# Fitting a minibinder to a VapC45 PIN-like domain

A binder at this site has to cover hydrophobic side chains on neighboring helices while accommodating the arginines, glutamates and aspartates around them. Burying nonpolar surface pays, but burying an unpaired charge costs. The target was the VapC45 PIN-like domain-containing protein from a Kiritimatiellia bacterium, and the binder had 75 residues. All structures and binding outcomes here came from computation, not measurement.

Target sequence: MNTLWLDSAIPMRTVETATRLLADEWKICSIRKSDGDCLTDQQLKASLESSGPGTWLVLLDPALSGNPHRRNAWEALGVSLLILSRDWLDLSLETFSLRLMQRILDLDRLAKSDTPKMLDVPADPTARARTYTGK

Starting binder: QYYPKFVYSPEIPGLEAALRLLKKELKEVENSKDIDEEYIRYLRKNIRLLEIFIEILKEDQEEEKKKKKKKKKKN

Folding the sequences together gives this model.
Amino acid sequence: MNTLWLDSAIPMRTVETATRLLADEWKICSIRKSDGDCLTDQQLKASLESSGPGTWLVLLDPALSGNPHRRNAWEALGVSLLILSRDWLDLSLETFSLRLMQRILDLDRLAKSDTPKMLDVPADPTARARTYTGK
Amino acid sequence: QYYPKFVYSPEIPGLEAALRLLKKELKEVENSKDIDEEYIRYLRKNIRLLEIFIEILKEDQEEEKKKKKKKKKKN
Repeated sequence: MNTLWLDSAIPMRTVETATRLLADEWKICSIRKSDGDCLTDQQLKASLESSGPGTWLVLLDPALSGNPHRRNAWEALGVSLLILSRDWLDLSLETFSLRLMQRILDLDRLAKSDTPKMLDVPADPTARARTYTGK
Repeated sequence: QYYPKFVYSPEIPGLEAALRLLKKELKEVENSKDIDEEYIRYLRKNIRLLEIFIEILKEDQEEEKKKKKKKKKKN
């Protein structure tokens, strides 16, 4: 079973939709704990390492797109990344949730690979996600 | 394989219209000579997504109606 981790910036509506949509195929986890606090960096690293090679992390952090050092640190943990570009910040909550779910639907095909992937994902649902090709 | 990308309105009437179109497309694909099982799976996932999202939006609307009714009684 593959694990999908959602960044704390991801709306609870989206976490709820992902859980209802994907429960049979994915374990859905959030960096935000039930009490509202986020996992520490140490806790997150341990959880990601224990989740195994089919683990995906969805990040809403536009600075990652331009920072290969930070991206490579995640790759070293064996984690695949779905990096949401800055244009996602302009979306309403409902549009954000809906478009992100569309993108997550494609992960089943990509999760068949044991090789970690790093994707830069535009908010426009017709735009292709771009794979980082290295450094 | 690149499948058609759907653009959905986040409002219930638009989502219901898109849901009808997806169900029609699924029926047509299931009846085709060269069945594309991956595309069928893709369509079914999008249909389920829209159904779940419509349910969530309807729940939100019912919650908002209850809050307005409660405020009106208090006044």

At the start, the binder's second helix lay across target L21, L98, M101 and L105, and its N-terminal loop ran past target Q102 and P125. Each variant was made from the best design so far.

## 1. K5R and R48Y

With K5R and R48Y in place, the binder was predicted to match the starting design. In the loop, R5 kept the lysine's salt bridge to target D106 and traded contact with T126 for P125, including a backbone hydrogen bond. It also lay against the like-charged target R103. On the helix, Y48 still touched target L21 but lost the hydrogen bond to R20's backbone. These effects may have cancelled, and neither substitution was kept.

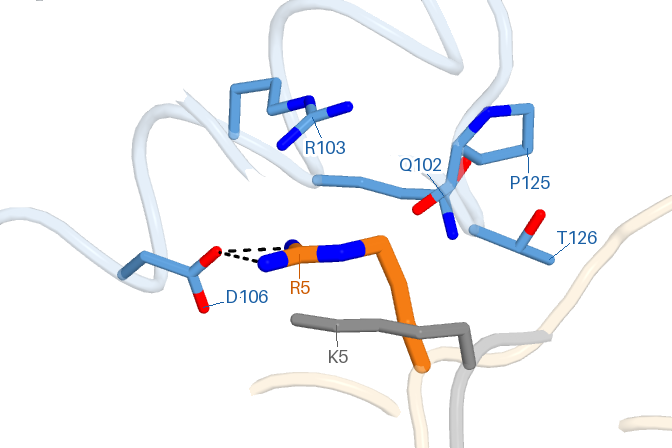
K5R beside target Q102, R103, D106, P125 and T126, with the old side chain gray, the new one orange and target residues blue. Throughout, dashed lines are the polar contacts of just the one model drawn; only those that persist from model to model count as bonds in the text.

## 2. Y2I and K5R

After Y2I and K5R, the binder showed a predicted gain in affinity over the starting design. I2 gave up the tyrosine's hydrogen bond and packing with target R128 and only grazed R109. R5 again reached target D106 and the P125 backbone, as its branched guanidinium group allows. Binder I52, F53 and I56 added contacts with target T17, R13 and E16, respectively, suggesting a better-seated helix. Neither substitution was tested alone, and both were carried forward in the new best design so far.

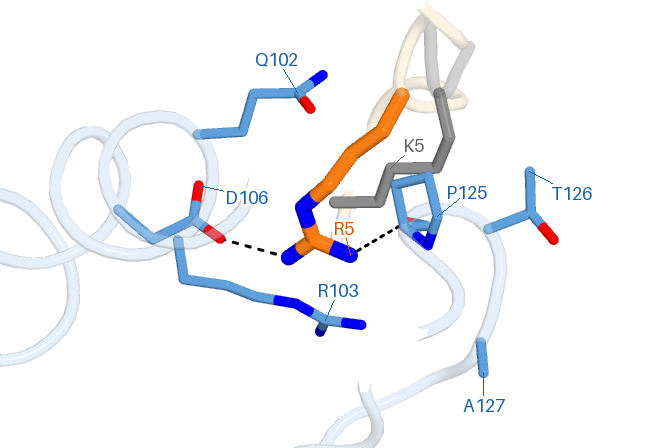
K5R with target Q102, R103, D106 and P125 to A127.

## 3. R48M and I52F

For R48M with I52F, predicted binding was much weaker than for the best design so far. Both helix positions kept their target partners: L21 for M48, and T17, R20 and L21 for F52. However, binder F53 lost target R13, and I56 lost E16 and R20. The bulky ring may have propped the helix away, though losing the arginine could also have mattered. The pair was discarded.

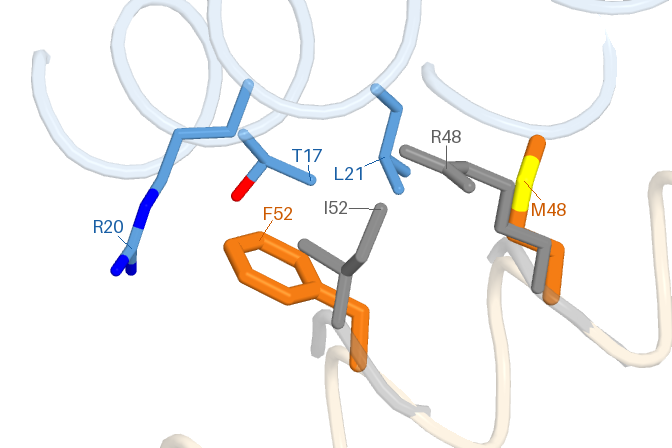
I52F and R48M near target T17, R20 and L21.

## 4. K45D and L49H

With K45D and L49H in place, the binder was predicted to fall far short of the best design so far. D45 lost the salt bridge to target D108 and most contact with L105. H49 put a polar ring among target L21, L98, M101 and L105, where leucine had offered plain hydrocarbon. Charge reversal and polar burial were both plausible costs, and new salt bridges from binder E38 and R41 did not rescue the variant.

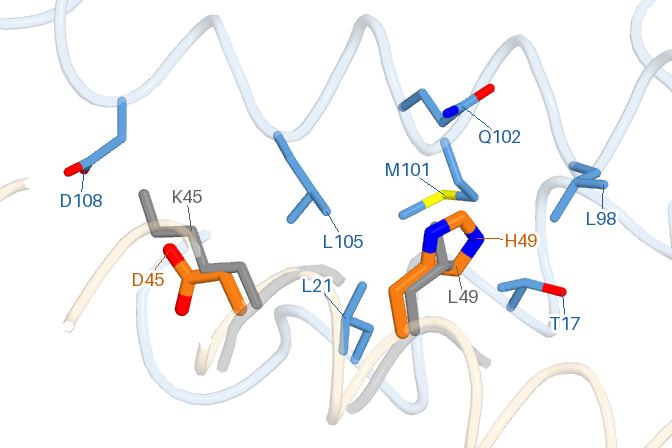
L49H and K45D among target residues including L21, M101, L105 and D108.

## 5. F53R and I56L

After F53R and I56L, the model gave a large loss in affinity. Binder F53 had spanned target R13, E94, S97 and L98, whereas R53 lost that packing and brought a positive charge near R13. Next along the helix face, L56 only brushed target R13, E16, T17 and R20. Repulsion may have loosened this end of the helix, and the variant was dropped.

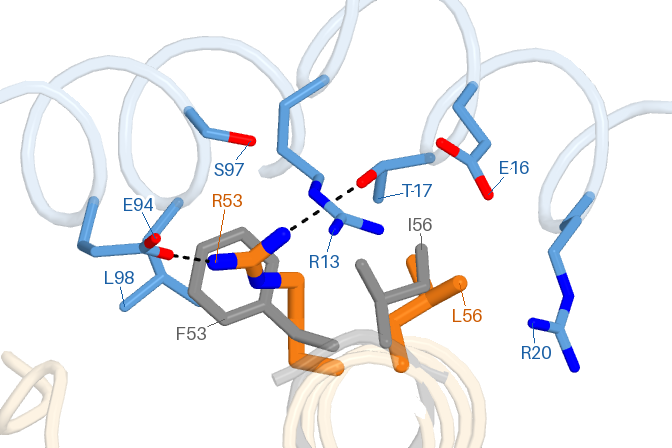
F53R and I56L with target residues including R13, R20, E94 and L98.

## 6. N46G and I56L

The call for N46G with I56L was weaker predicted binding, so neither was kept. Position 46 hardly reached target L105 before or after. L56 retained only target R13 of its four partners, and binder L49 lost target L21. Glycine tends to destabilize helices, which might explain changes so far from position 46.

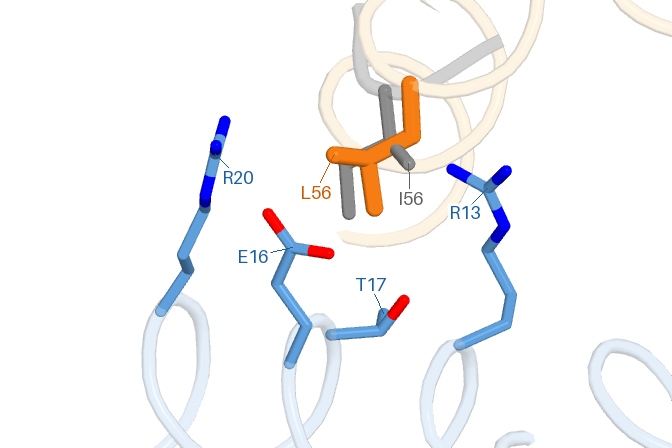
I56L beside target R13, E16, T17 and R20.

## 7. Y8F and K69G

With Y8F and K69G in place, the binder was expected to perform about as well as the best design so far, which stayed unchanged. In the loop, F8 rested against target L98 and Q102 just as tyrosine had, suggesting that the hydroxyl contributed little. Position 69, far along the helix, had no lasting target contact in either form.

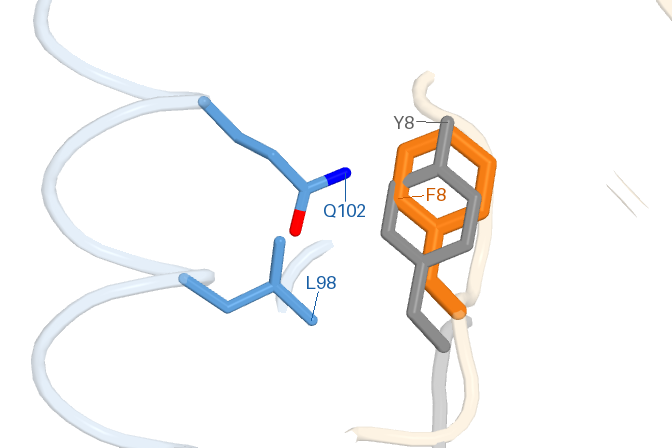
Y8F beside target L98 and Q102.

## 8. Q1S and N46F

After Q1S and N46F, computed affinity dropped sharply. The binder's first residue remained only just within reach of target R109. F46 gained contact with target Q102 and L105, but binder R5 lost its hydrogen bond to target P125, and Y8 lost target L98. The new ring may have crowded the loop, gaining contacts at the expense of more useful ones. The pair was set aside.

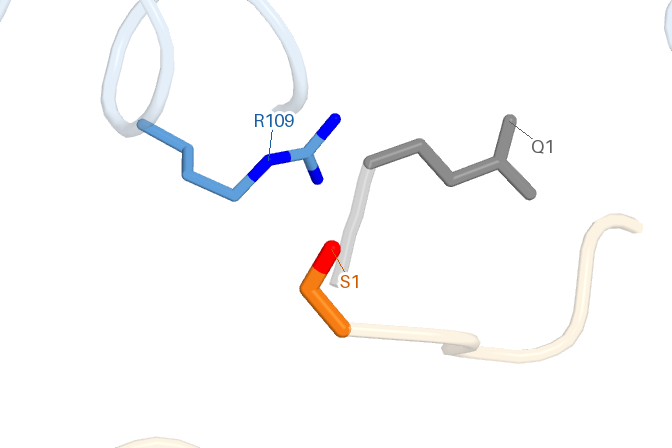
Q1S near target R109, with the old binder laid onto the new pose.

## 9. Q1R and L57Q

For Q1R with L57Q, modelled binding weakened, and the variant was dropped. R1, like glutamine, scarcely met target R109. On the helix, L57 had lain against target R13, while Q57 only skimmed E94. Binder F53 also lost target R13, and I56 lost E16. Leucine may have helped cover the nonpolar stem of that arginine.

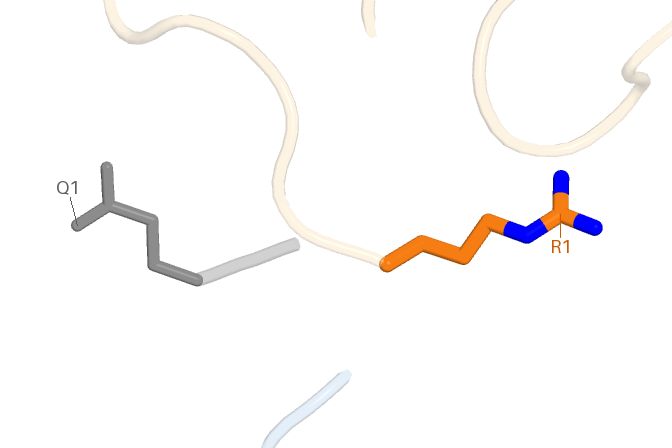
Q1R, with the old binder laid onto the new pose and no target residue close enough to draw.

## 10. L49V and I52V

With L49V and I52V in place, the binder was predicted to do far worse than the best design so far. V49 touched target L21 and L105 but no longer reached M101 or Q102, and V52 lost target T17. Shortening both side chains probably left the hydrophobic center underfilled. The pair was not kept.

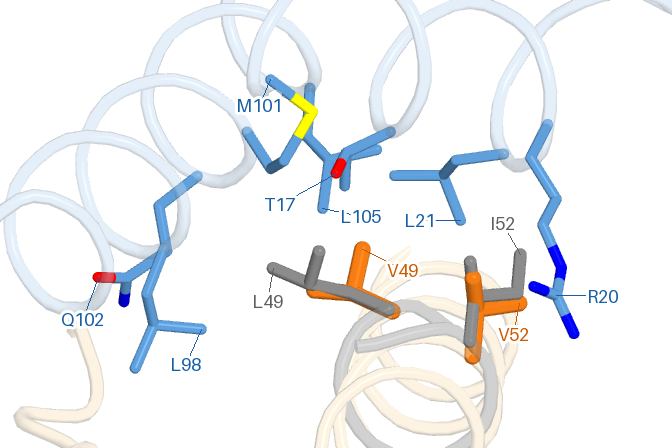
L49V and I52V among target residues including T17, L21, M101 and Q102.

## 11. I52V and F53S

After I52V and F53S, predicted affinity was about level with the best design so far, which was retained. V52 again lost target T17, and S53 gave up the ring's broad packing for a faint touch on target L98. The contacts did not explain why this cost so little. The result did point toward L49V as the likelier problem in variant 10.

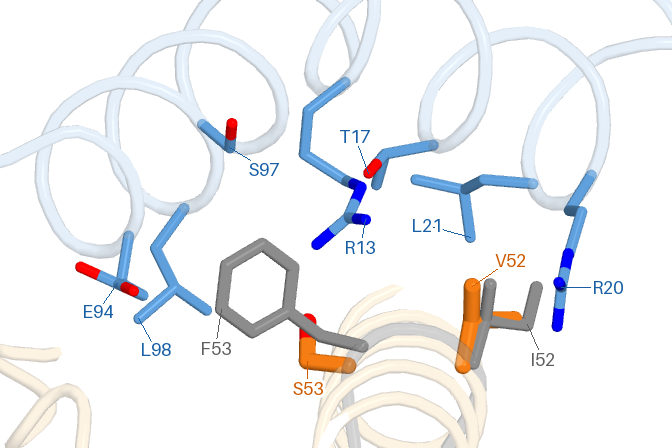
I52V and F53S with target residues including R13, T17, R20 and L98.

## 12. Q1N and F53A

The prediction for Q1N with F53A was weaker binding. N1 stayed marginal to target R109, and A53 scarcely reached target L98. Binder I52 lost target T17, and I56 lost E16. Since serine at 53 had been tolerated alongside V52, removal of the ring was not a sufficient explanation. Neither substitution was carried forward.

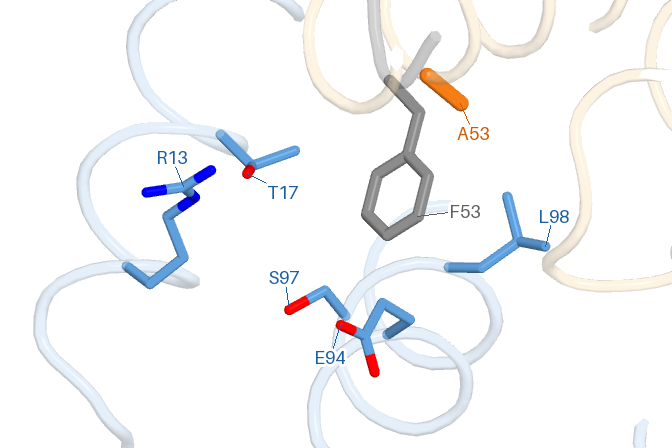
F53A beside target R13, T17, E94, S97 and L98.

## 13. Y8I and K45V

With Y8I and K45V in place, the binder was predicted to underperform the best design so far. I8 kept target L98 but lost Q102, which both aromatic residues had reached. V45 kept target L105 but could not form a salt bridge with D108. Either loss could have been responsible, and the variant was discarded.

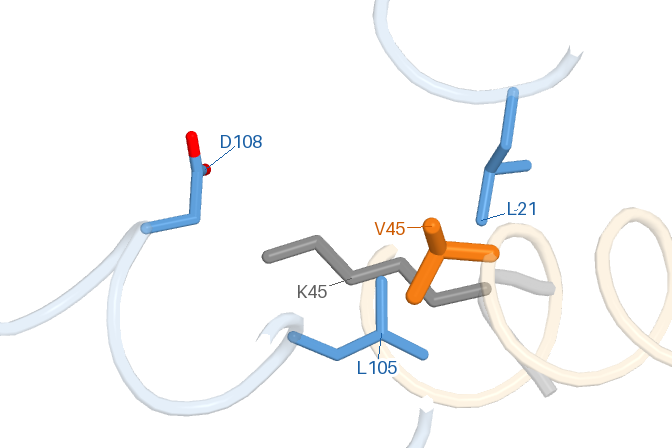
K45V near target L21, L105 and D108.

## 14. F6L and V7L

After F6L and V7L, the binder showed a computed loss in affinity, so neither was kept. L6 preserved the backbone hydrogen bond to target Q102, and L7 made firmer contact with target P125 than valine had. These loop contacts offered no explanation for the loss.

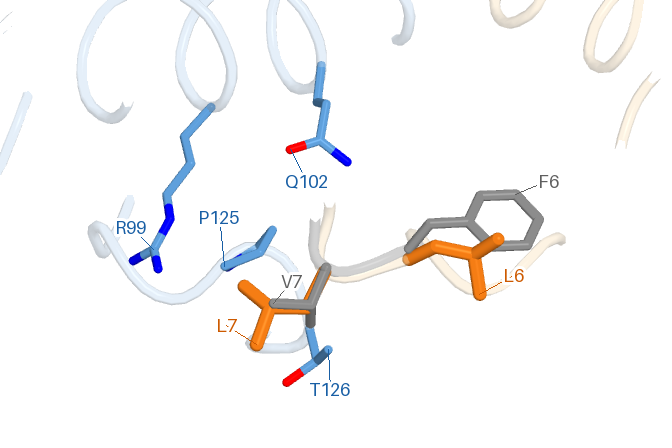
F6L and V7L near target R99, Q102, P125 and T126.

## 15. K45L and L57M

For K45L with L57M, predicted binding weakened, and the pair was dropped. L45 still met target L105 but lost the D108 salt bridge, while M57 only brushed target R13 and E94. Every variant that removed binder K45 had fared worse, consistent with a useful charge pair, although each carried a second substitution.

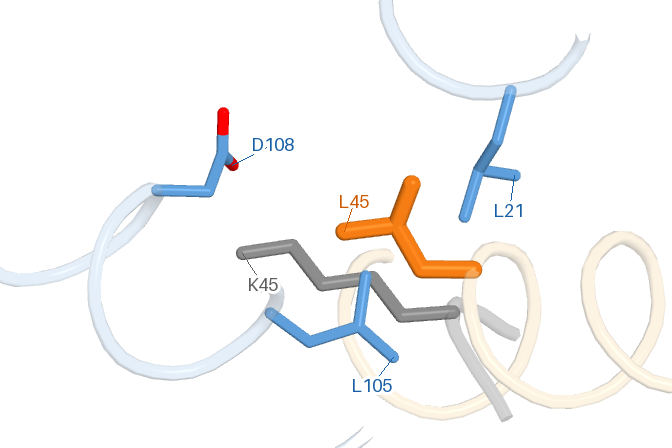
K45L near target L21, L105 and D108.

## 16. I52V and I56L

With I52V and I56L in place, the binder was predicted to outperform the best design so far, and both were kept. V52 touched target T17 and R20 but released L21. L56 held target R13, E16, T17 and R20, and binder E59 no longer sat near the like-charged target E16. Neither substitution had appeared in an improved variant before. Lying one helical turn apart, they may have fitted jointly, with the smaller valine letting leucine settle.

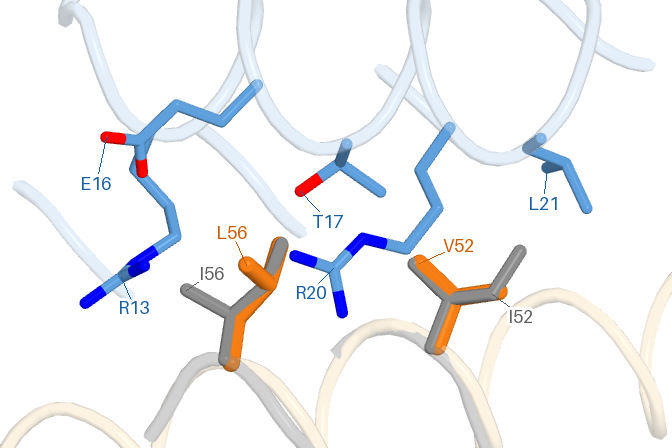
I56L and I52V beside target R13, E16, T17, R20 and L21.

## What the target asks of a binder

The best design overall was variant 16, which carried Y2I, K5R, I52V and I56L and was predicted to bind better than the start.

Final binder: QIYPRFVYSPEIPGLEAALRLLKKELKEVENSKDIDEEYIRYLRKNIRLLEVFIELLKEDQEEEKKKKKKKKKKN

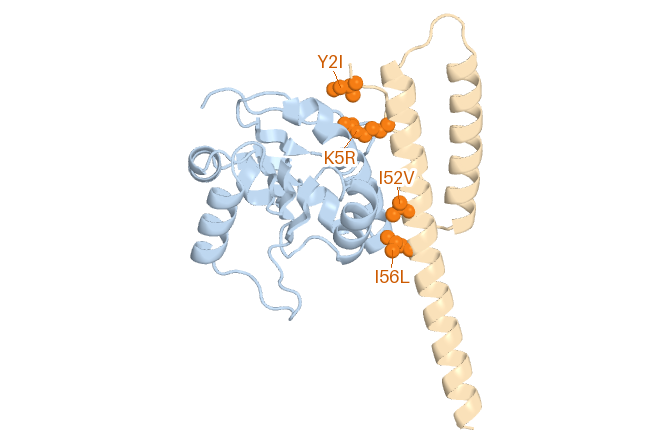
The whole final complex, with the target pale blue, the binder pale orange and side chains that differ from the start as orange spheres.

The predictions favored a hydrophobic helix face edged with complementary charges, although paired substitutions left individual contributions uncertain. At its center, leucine at binder position 49 covered target L21, L98, M101, Q102 and L105. Valine at 52 with leucine at 56 suited the target helix from R13 to R20. Phenylalanine at 53 made broad contact, though one variant managed without it, and leucine was the preferred residue at 57. At the edges, binder K45 paired with target D108, E55 and E59 with R20, and D60 with R13.

In the loop, the predictions favored isoleucine at 2 together with arginine at 5, the latter reaching target D106 and the P125 backbone. They also favored keeping F6 and V7, and an aromatic ring at 8 against target L98 and Q102. They argued against variants with a polar or shortened residue at 49, a bulky ring at 46 or 52, glycine at 46, a positive charge at 53, or no positive charge at 45.